Mutating a nanobody against a Lutimaribacter DUF4168 protein

The target is a DUF4168 domain-containing protein from Lutimaribacter: MTFTPKLTATLTAIALGLATPVVAQQTQVPNIAADDVTDAQVDAFVKAAIAVEEVRGIYDPQIEAAQDDASRKELMDQANTEAMQAVVDVQGVTPAEYLAIGRAARGDETLNSRIMVEYRSMTGR

The starting nanobody, numbered sequentially rather than by an antibody scheme, is: QVQLQESGGGLVQPGGSLRLSCAASGFTFSDYDMRWYRQAPGEEREFVAFIQSLFGLTNYADSVKGRFTISRDNGKNTLYLQMNSLKPEDTAVYFCVAQALFEPPSWGQGTQVTVSS

Backbone model:
């Protein structure tokens, strides 16, 4: 078994697209109506958010402690790659859907509450 | 296009307080994680504080814990840094930084904070 840490998956996704597909630009974040977000999508979204938070827990202290711009940029690029892969690995949500649901939740109190309840349930927070 | 404008800097005596603001425009502010960085003369930029867009979790550099408080008002598209018990070593240009997931960060132009007797 190889120990490849999934870095190639992000590079492969970039190389495969003629356009940057699902996460290239903020203006490509699809809209989803908060009322259309299913319980299954909330579950998958929360699992993905937790996985992203775990990646941040590894990288954010290193980024915060970085002593020069080049090192900080390299760590930020690696963190972005790992965060993308963490979302891809969760069944039931794509990176585009993850961003869309997150946006909907920040704009809708009911959906935000559904997500926060599930998040606290899964994390003990 | 992300636009960030810091304000609220100035000259203050040791032990004093300042509140920095960062007005954001040109993007959906609530989608963005927000940070404060600072840069003292002749030094590299240093992390100060973080506030998460999705869950509102915060984190602080050890040097400012208990003295500084980061907050945001998504209704006003504004990020804040309340700085209490200021020390001469807090003297720096303070930068607002905005970052959405999977994007590089955008930086403001900074506001000067000077703590001197």

All structures and binding outcomes here are computed, and none has been measured.

Round 1 makes L101P in CDR3, and predicted affinity rises relative to the starting design. Proline lies against target Tyr98 and Leu99, as leucine did, but the pose shifts: binder Phe102 reaches target Tyr98 and CDR2 picks up target Asn112, while some CDR1 and framework contacts go. Proline restricts the backbone, so the benefit may come from loop shape. This becomes the working design.

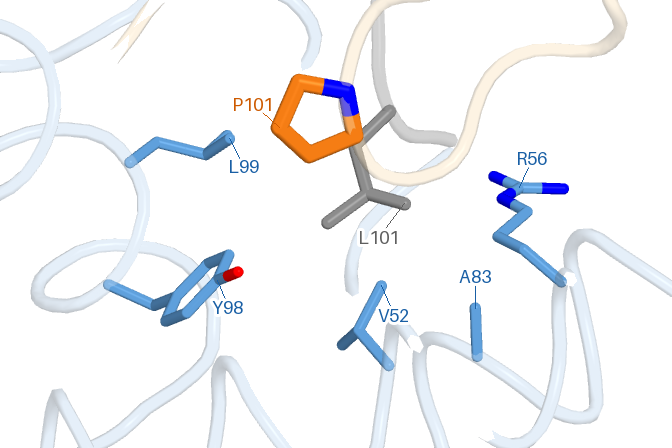
L101P near target Tyr98 and Leu99, with the old side chain gray, the new one orange and target residues blue. Each close-up shows one of several predicted models, with close polar atoms joined by dashes; the text goes by what most predictions agree on, which may be fewer bonds.

Round 2 tries P105S in CDR3, and of the two designs, the variant is the better predicted binder. Proline rested on target Met76, which serine only grazes. However, binder Arg45 gains a main-chain hydrogen bond with target Glu64 and packing against target Arg72. A more flexible loop end may let the framework settle differently. The mutation is kept.

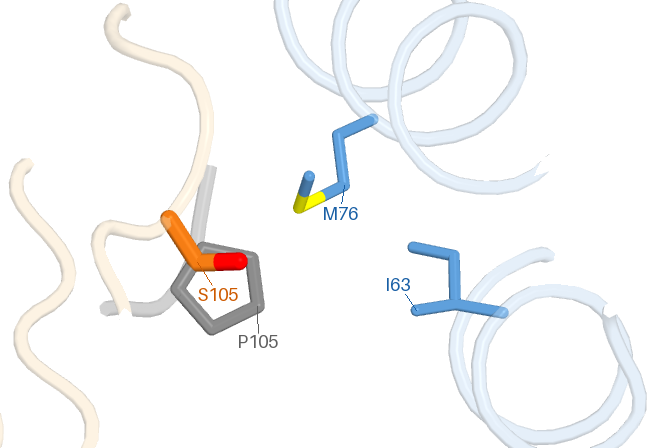
P105S beside target Ile63 and Met76.

In round 3, the computed outcome for A100S in CDR3 is a large loss against the working design. Alanine and serine both merely brush the target near Arg56, so local contacts explain little. Farther off, the binder's framework trades hydrogen bonds to target Glu64 for contacts with target Asp69 and Arg72. Alanine stays.

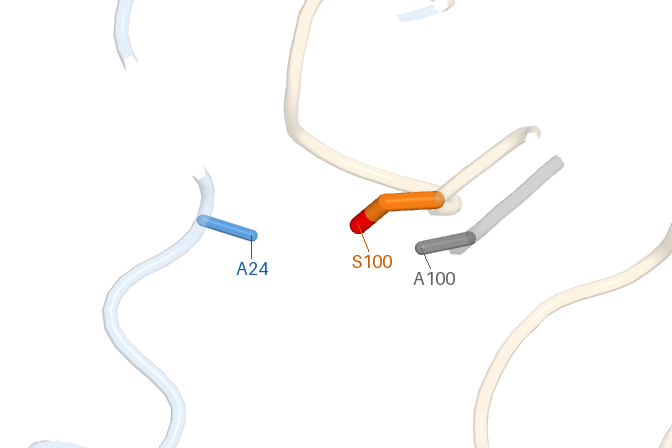
A100S with target Ala24.

Round 4 makes L54N in CDR2, and the nanobody is expected to hold the target far more loosely. Leucine sat against target Phe45, with its backbone hydrogen-bonded to target Asn112. The variant has no reliable pose, but a polar amide is probably a poor partner for that aromatic ring. Leucine is retained.

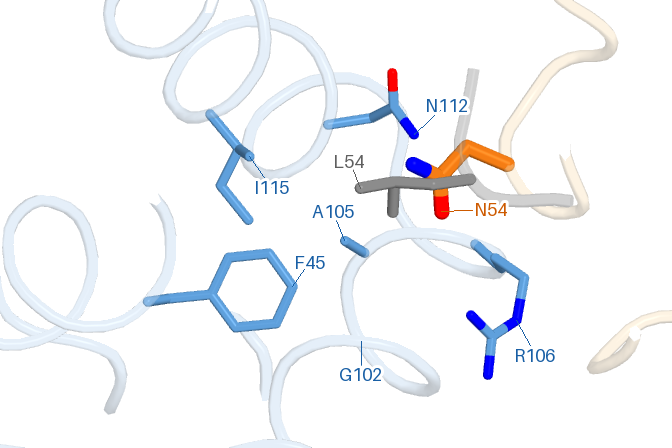
L54N laid onto the earlier pose, near target Phe45, Asn112 and Ile115.

Round 5 combines R35A, F55V and P104R, one in each CDR, and predicted affinity drops steeply. Binder Phe55 lay against target Asn112, Ile115, Met116 and Tyr119, a largely hydrophobic patch that valine may be too short to cover. Binder Pro104 rested on target Met76, Asp77 and Asn80, and binder Arg35 just reached target Asp60. The variant cannot be placed with confidence, and all three mutations are dropped without a clear culprit.

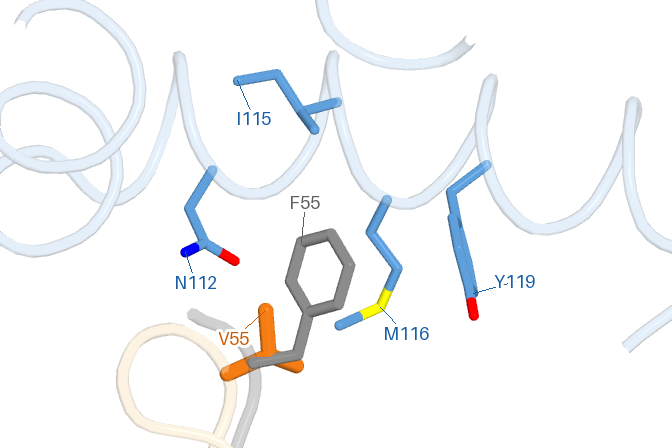
F55V laid onto the earlier pose, among target Asn112, Ile115, Met116 and Tyr119.

Round 6 changes CDR3 with P101I, F102G and E103P, and modelled affinity rises. Previously, binder Phe102 covered target Ala83, Met84, Val87 and Pro95, and shared the target's Tyr98 and Leu99 with binder Pro101. Now binder Ile101 covers nearly all of that surface and adds target Val52. Binder Gly102 and Pro103 hydrogen-bond through their backbones to target Asn80, as their predecessors did.

The pose shifts too, giving binder Asp33 a salt bridge to target Arg56 and moving the charge of binder Arg45 away from target Arg72. My reading is that branched isoleucine fills the hydrophobic patch while glycine makes room and proline steadies the turn, though their contributions cannot be separated. All three enter the working design.

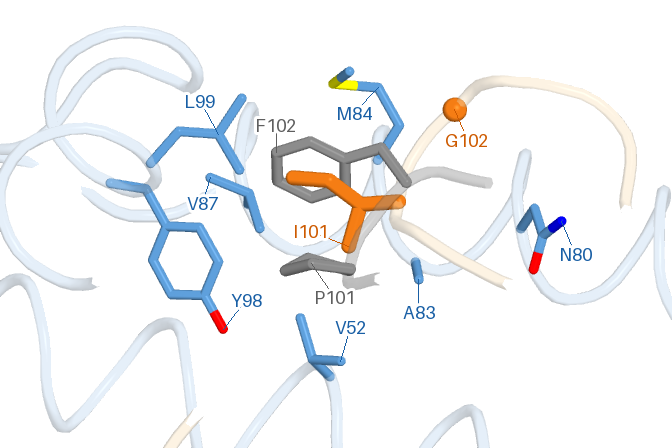
P101I and F102G with target Val52, Asn80, Ala83, Met84, Val87, Tyr98 and Leu99.

Round 7 brings S53R, L54P and G102A, and the working design remains by far the better predicted binder. Binder Ser53 was just touching target Arg106, binder Leu54 met target Phe45, and binder Gly102 bonded to the backbone of target Asn80. With no trustworthy pose for the variant, charge repulsion, a distorted CDR2 and a crowded CDR3 turn are all possible causes.

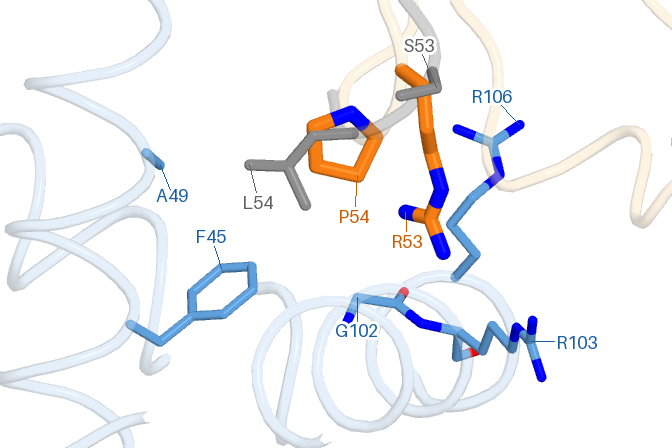
L54P and S53R laid onto the earlier pose, near target Phe45, Arg103 and Arg106.

Round 8 repeats A100S in the remodelled CDR3, and the predicted result is a wash. Alanine skims target Arg56 and Asn80, while serine skims target Asn80 and Leu99. The contrast with round 3 suggests that the cost of a mutation depends on the loop around it. The working design keeps alanine.

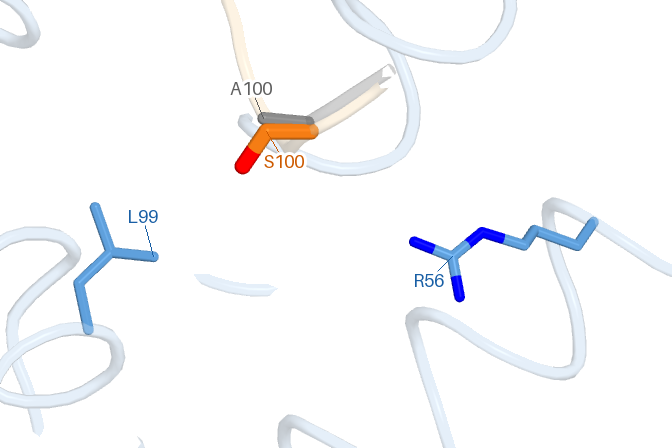
A100S near target Arg56 and Leu99.

Once G102H is made in round 9, the modelled grip is much looser. Histidine keeps a backbone hydrogen bond to target Asn80 and adds contact with target Gln26, but the pose moves and binder Tyr37 loses target Glu64, Arg72 and Met76. Bulk next to binder Ile101 may lever the framework away, and glycine stays.

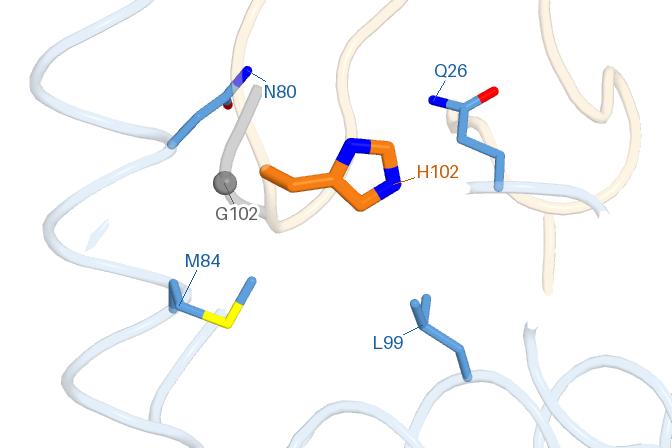
G102H among target Gln26, Asn80, Met84 and Leu99.

With P104D in round 10, predicted affinity decreases sharply. This CDR3 proline only lightly touched target Lys73, Asp77 and Asn80, and the variant has no dependable pose. The ring may be shaping the loop, or the new carboxylate may be repelled by target Asp77. The mutation is discarded.

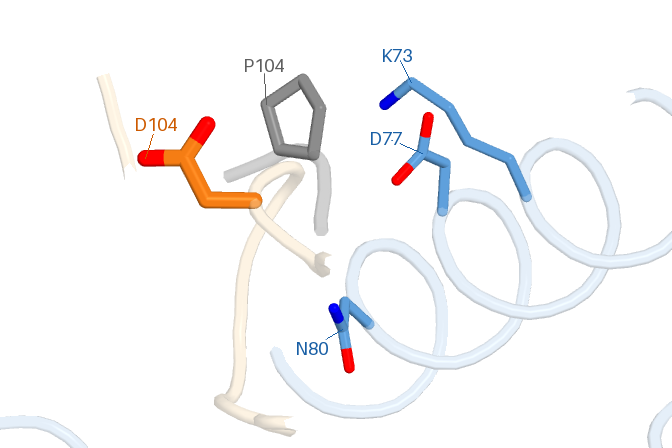
P104D laid onto the earlier pose, beside target Lys73, Asp77 and Asn80.

Round 11 makes S30N in CDR1, and computed affinity falls. Serine grazed target Arg103 and Arg106, whereas asparagine makes a backbone hydrogen bond to the latter. The contacts do not explain the loss, and serine is retained.

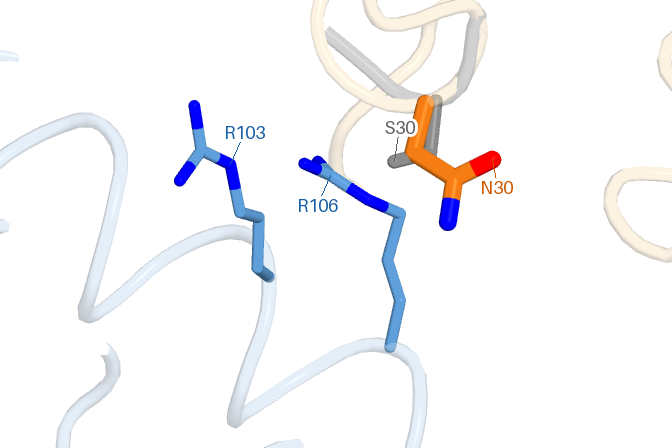
S30N near target Arg103 and Arg106.

Round 12 tries L54F, and neither design is the better predicted binder. Phenylalanine keeps leucine's contact with target Phe45 and extends to target Gly102, Ala105 and Ile115. Set beside L54N, this suggests that hydrophobic character matters here, while extra surface adds little. Leucine stays.

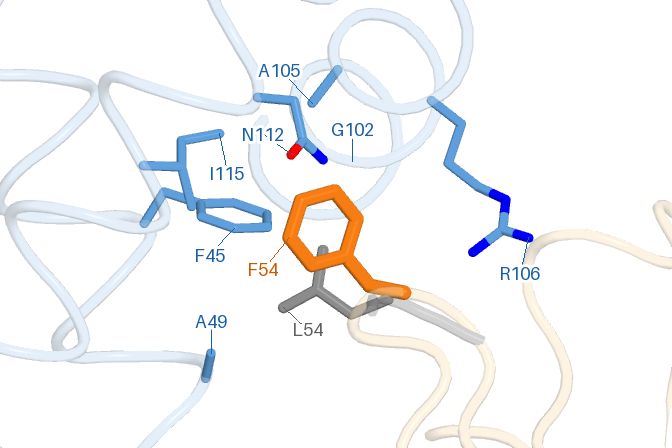
L54F with target Phe45, Gly102, Ala105 and Ile115.

In round 13, A100Y gives a large predicted loss. Where alanine hardly met the target, tyrosine lies against target Gln26 and Leu99. Meanwhile binder Asp31 loses that same leucine, and binder Tyr37 and Val97 come off target Met76. The ring seems to win its contacts at the expense of existing ones, and it is not kept.

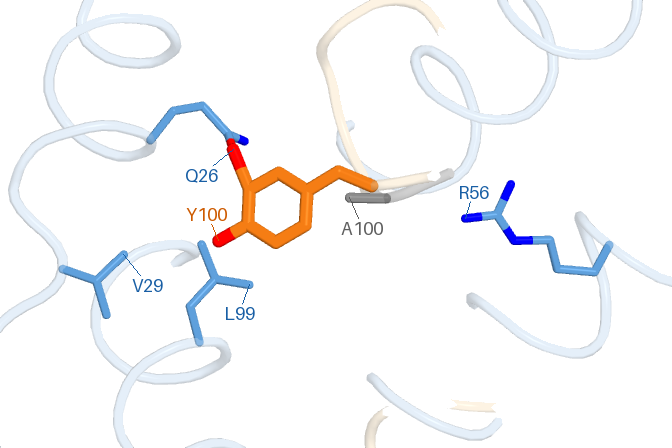
A100Y among target Gln26, Val29, Arg56 and Leu99.

Round 14 makes R35I in CDR1, and the nanobody is expected to bind far less tightly. In the working design, binder Arg35 now forms a salt bridge with target Asp60, which a short, uncharged isoleucine cannot replace. That is the likely cause, though the variant's pose is too uncertain to confirm it. Arginine stays.

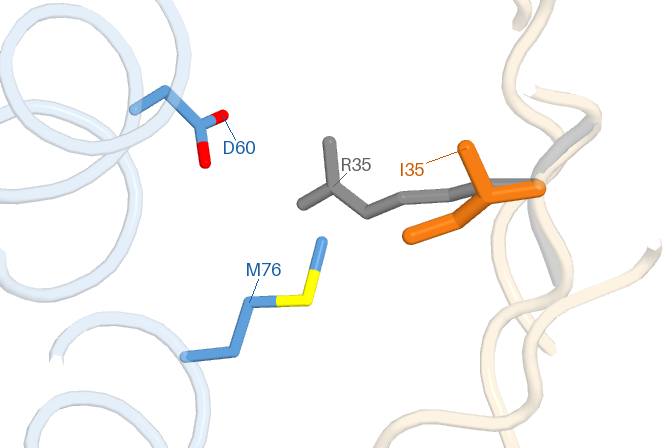
R35I laid onto the earlier pose, near target Asp60 and Met76.

As a result of F55Y in round 15, modelled affinity decreases greatly. Tyrosine still meets target Ile115 and Met116 but loses phenylalanine's contact with target Tyr119, and binder Tyr37 slips off target Met76. The added hydroxyl is probably costly to bury in this greasy patch. Phenylalanine is retained.

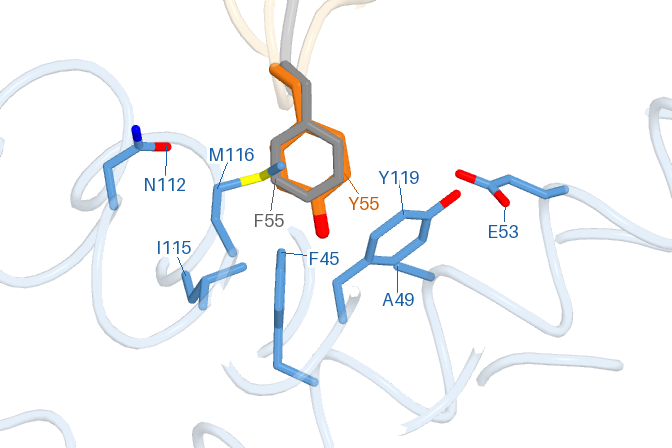
F55Y beside target Ile115, Met116 and Tyr119.

Round 16 combines T28E and D31I in CDR1 with L54E, and predicted affinity falls a long way. Binder Glu28 keeps threonine's contact with target Arg103 and adds a salt bridge, while binder Ile31 gives up aspartate's bridge to the same arginine. Binder Glu54 leaves target Phe45 and hydrogen-bonds to target Tyr98. Losing that hydrophobic contact would fit round 4, but no mutation is isolated here, and none is kept.

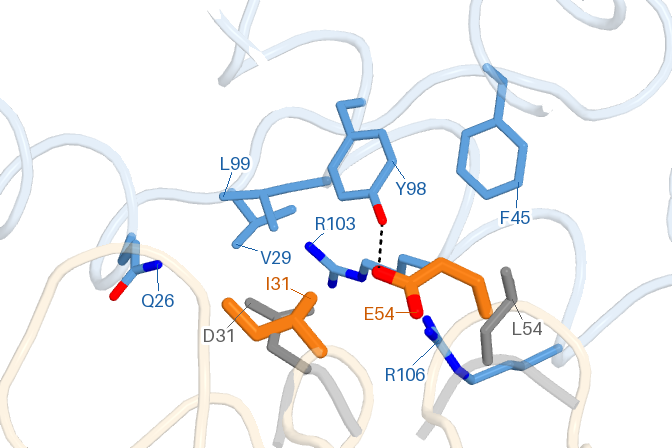
L54E and D31I with target Val29, Phe45, Tyr98, Leu99 and Arg103.

Round 17 makes D31E, S53L and L54R, and the working design is much the better predicted binder. Binder Glu31 preserves the bridge to target Arg103, binder Leu53 finds no steady partner where serine brushed target Arg106, and binder Arg54 still lies on target Phe45. The pose shifts, however, parting binder Tyr37 from its hydrogen bond to target Glu64 and binder Ile101 from target Val87. A charge at hydrophobic position 54 is one plausible cause, and all three mutations are dropped.

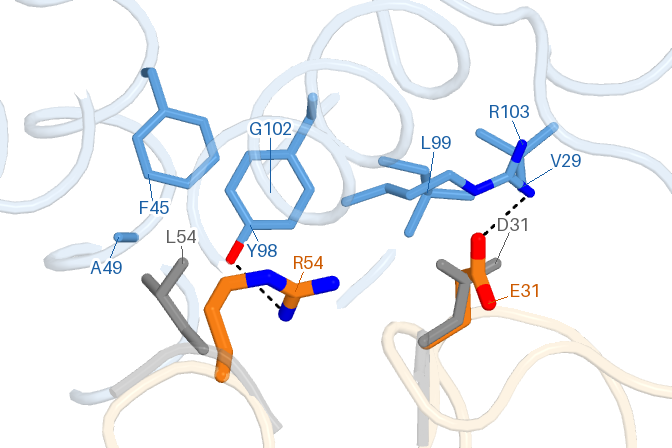
L54R and D31E with target Val29, Phe45, Leu99 and Arg103.

The best design overall comes from round 6 and is predicted to bind far better than the start. It carries L101I, F102G, E103P and P105S: QVQLQESGGGLVQPGGSLRLSCAASGFTFSDYDMRWYRQAPGEEREFVAFIQSLFGLTNYADSVKGRFTISRDNGKNTLYLQMNSLKPEDTAVYFCVAQAIGPPSSWGQGTQVTVSS

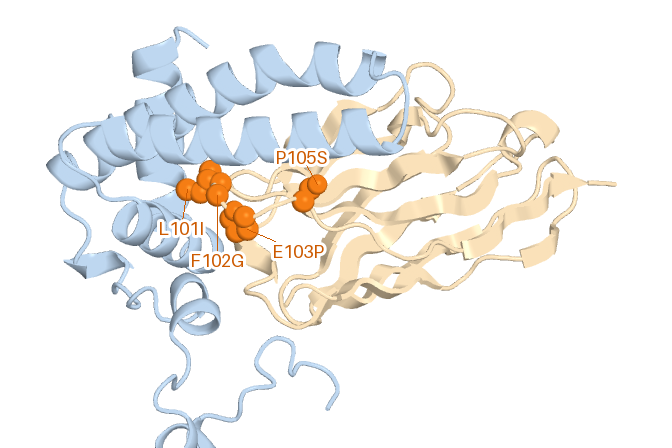
The final complex, with the target pale blue, the binder pale orange and side chains that differ from the start as orange spheres.

The predictions favor a binder that covers two hydrophobic patches on this helical target. Binder Ile101 takes the one formed by target Val52, Ala83, Met84, Val87, Tyr98 and Leu99. CDR2 takes the other, with leucine or phenylalanine at 54 against target Phe45, and phenylalanine at 55 against target Ile115, Met116 and Tyr119.

Around these, the favored design pairs binder Asp31, Asp33, Arg35 and Arg45 with target Arg103, Arg56, Asp60 and Asp69 respectively, although only position 35 is tested alone. Binder Tyr37 and Trp107 lay aromatic rings on target Arg72 and Met76. In CDR3, the predictions favor Gly102 and Pro103 presenting their backbones to target Asn80, followed by proline at 104 and a serine at 105 that hydrogen-bonds to target Asp77.

On the binder, they disfavor polar residues at 54, a hydroxyl on the ring at 55, bulk at 100 or 102 beside Ile101, aspartate at 104 and loss of the positive charge at 35. New local contacts bring no predicted gain in the variants that also pull binder Tyr37 off target Met76.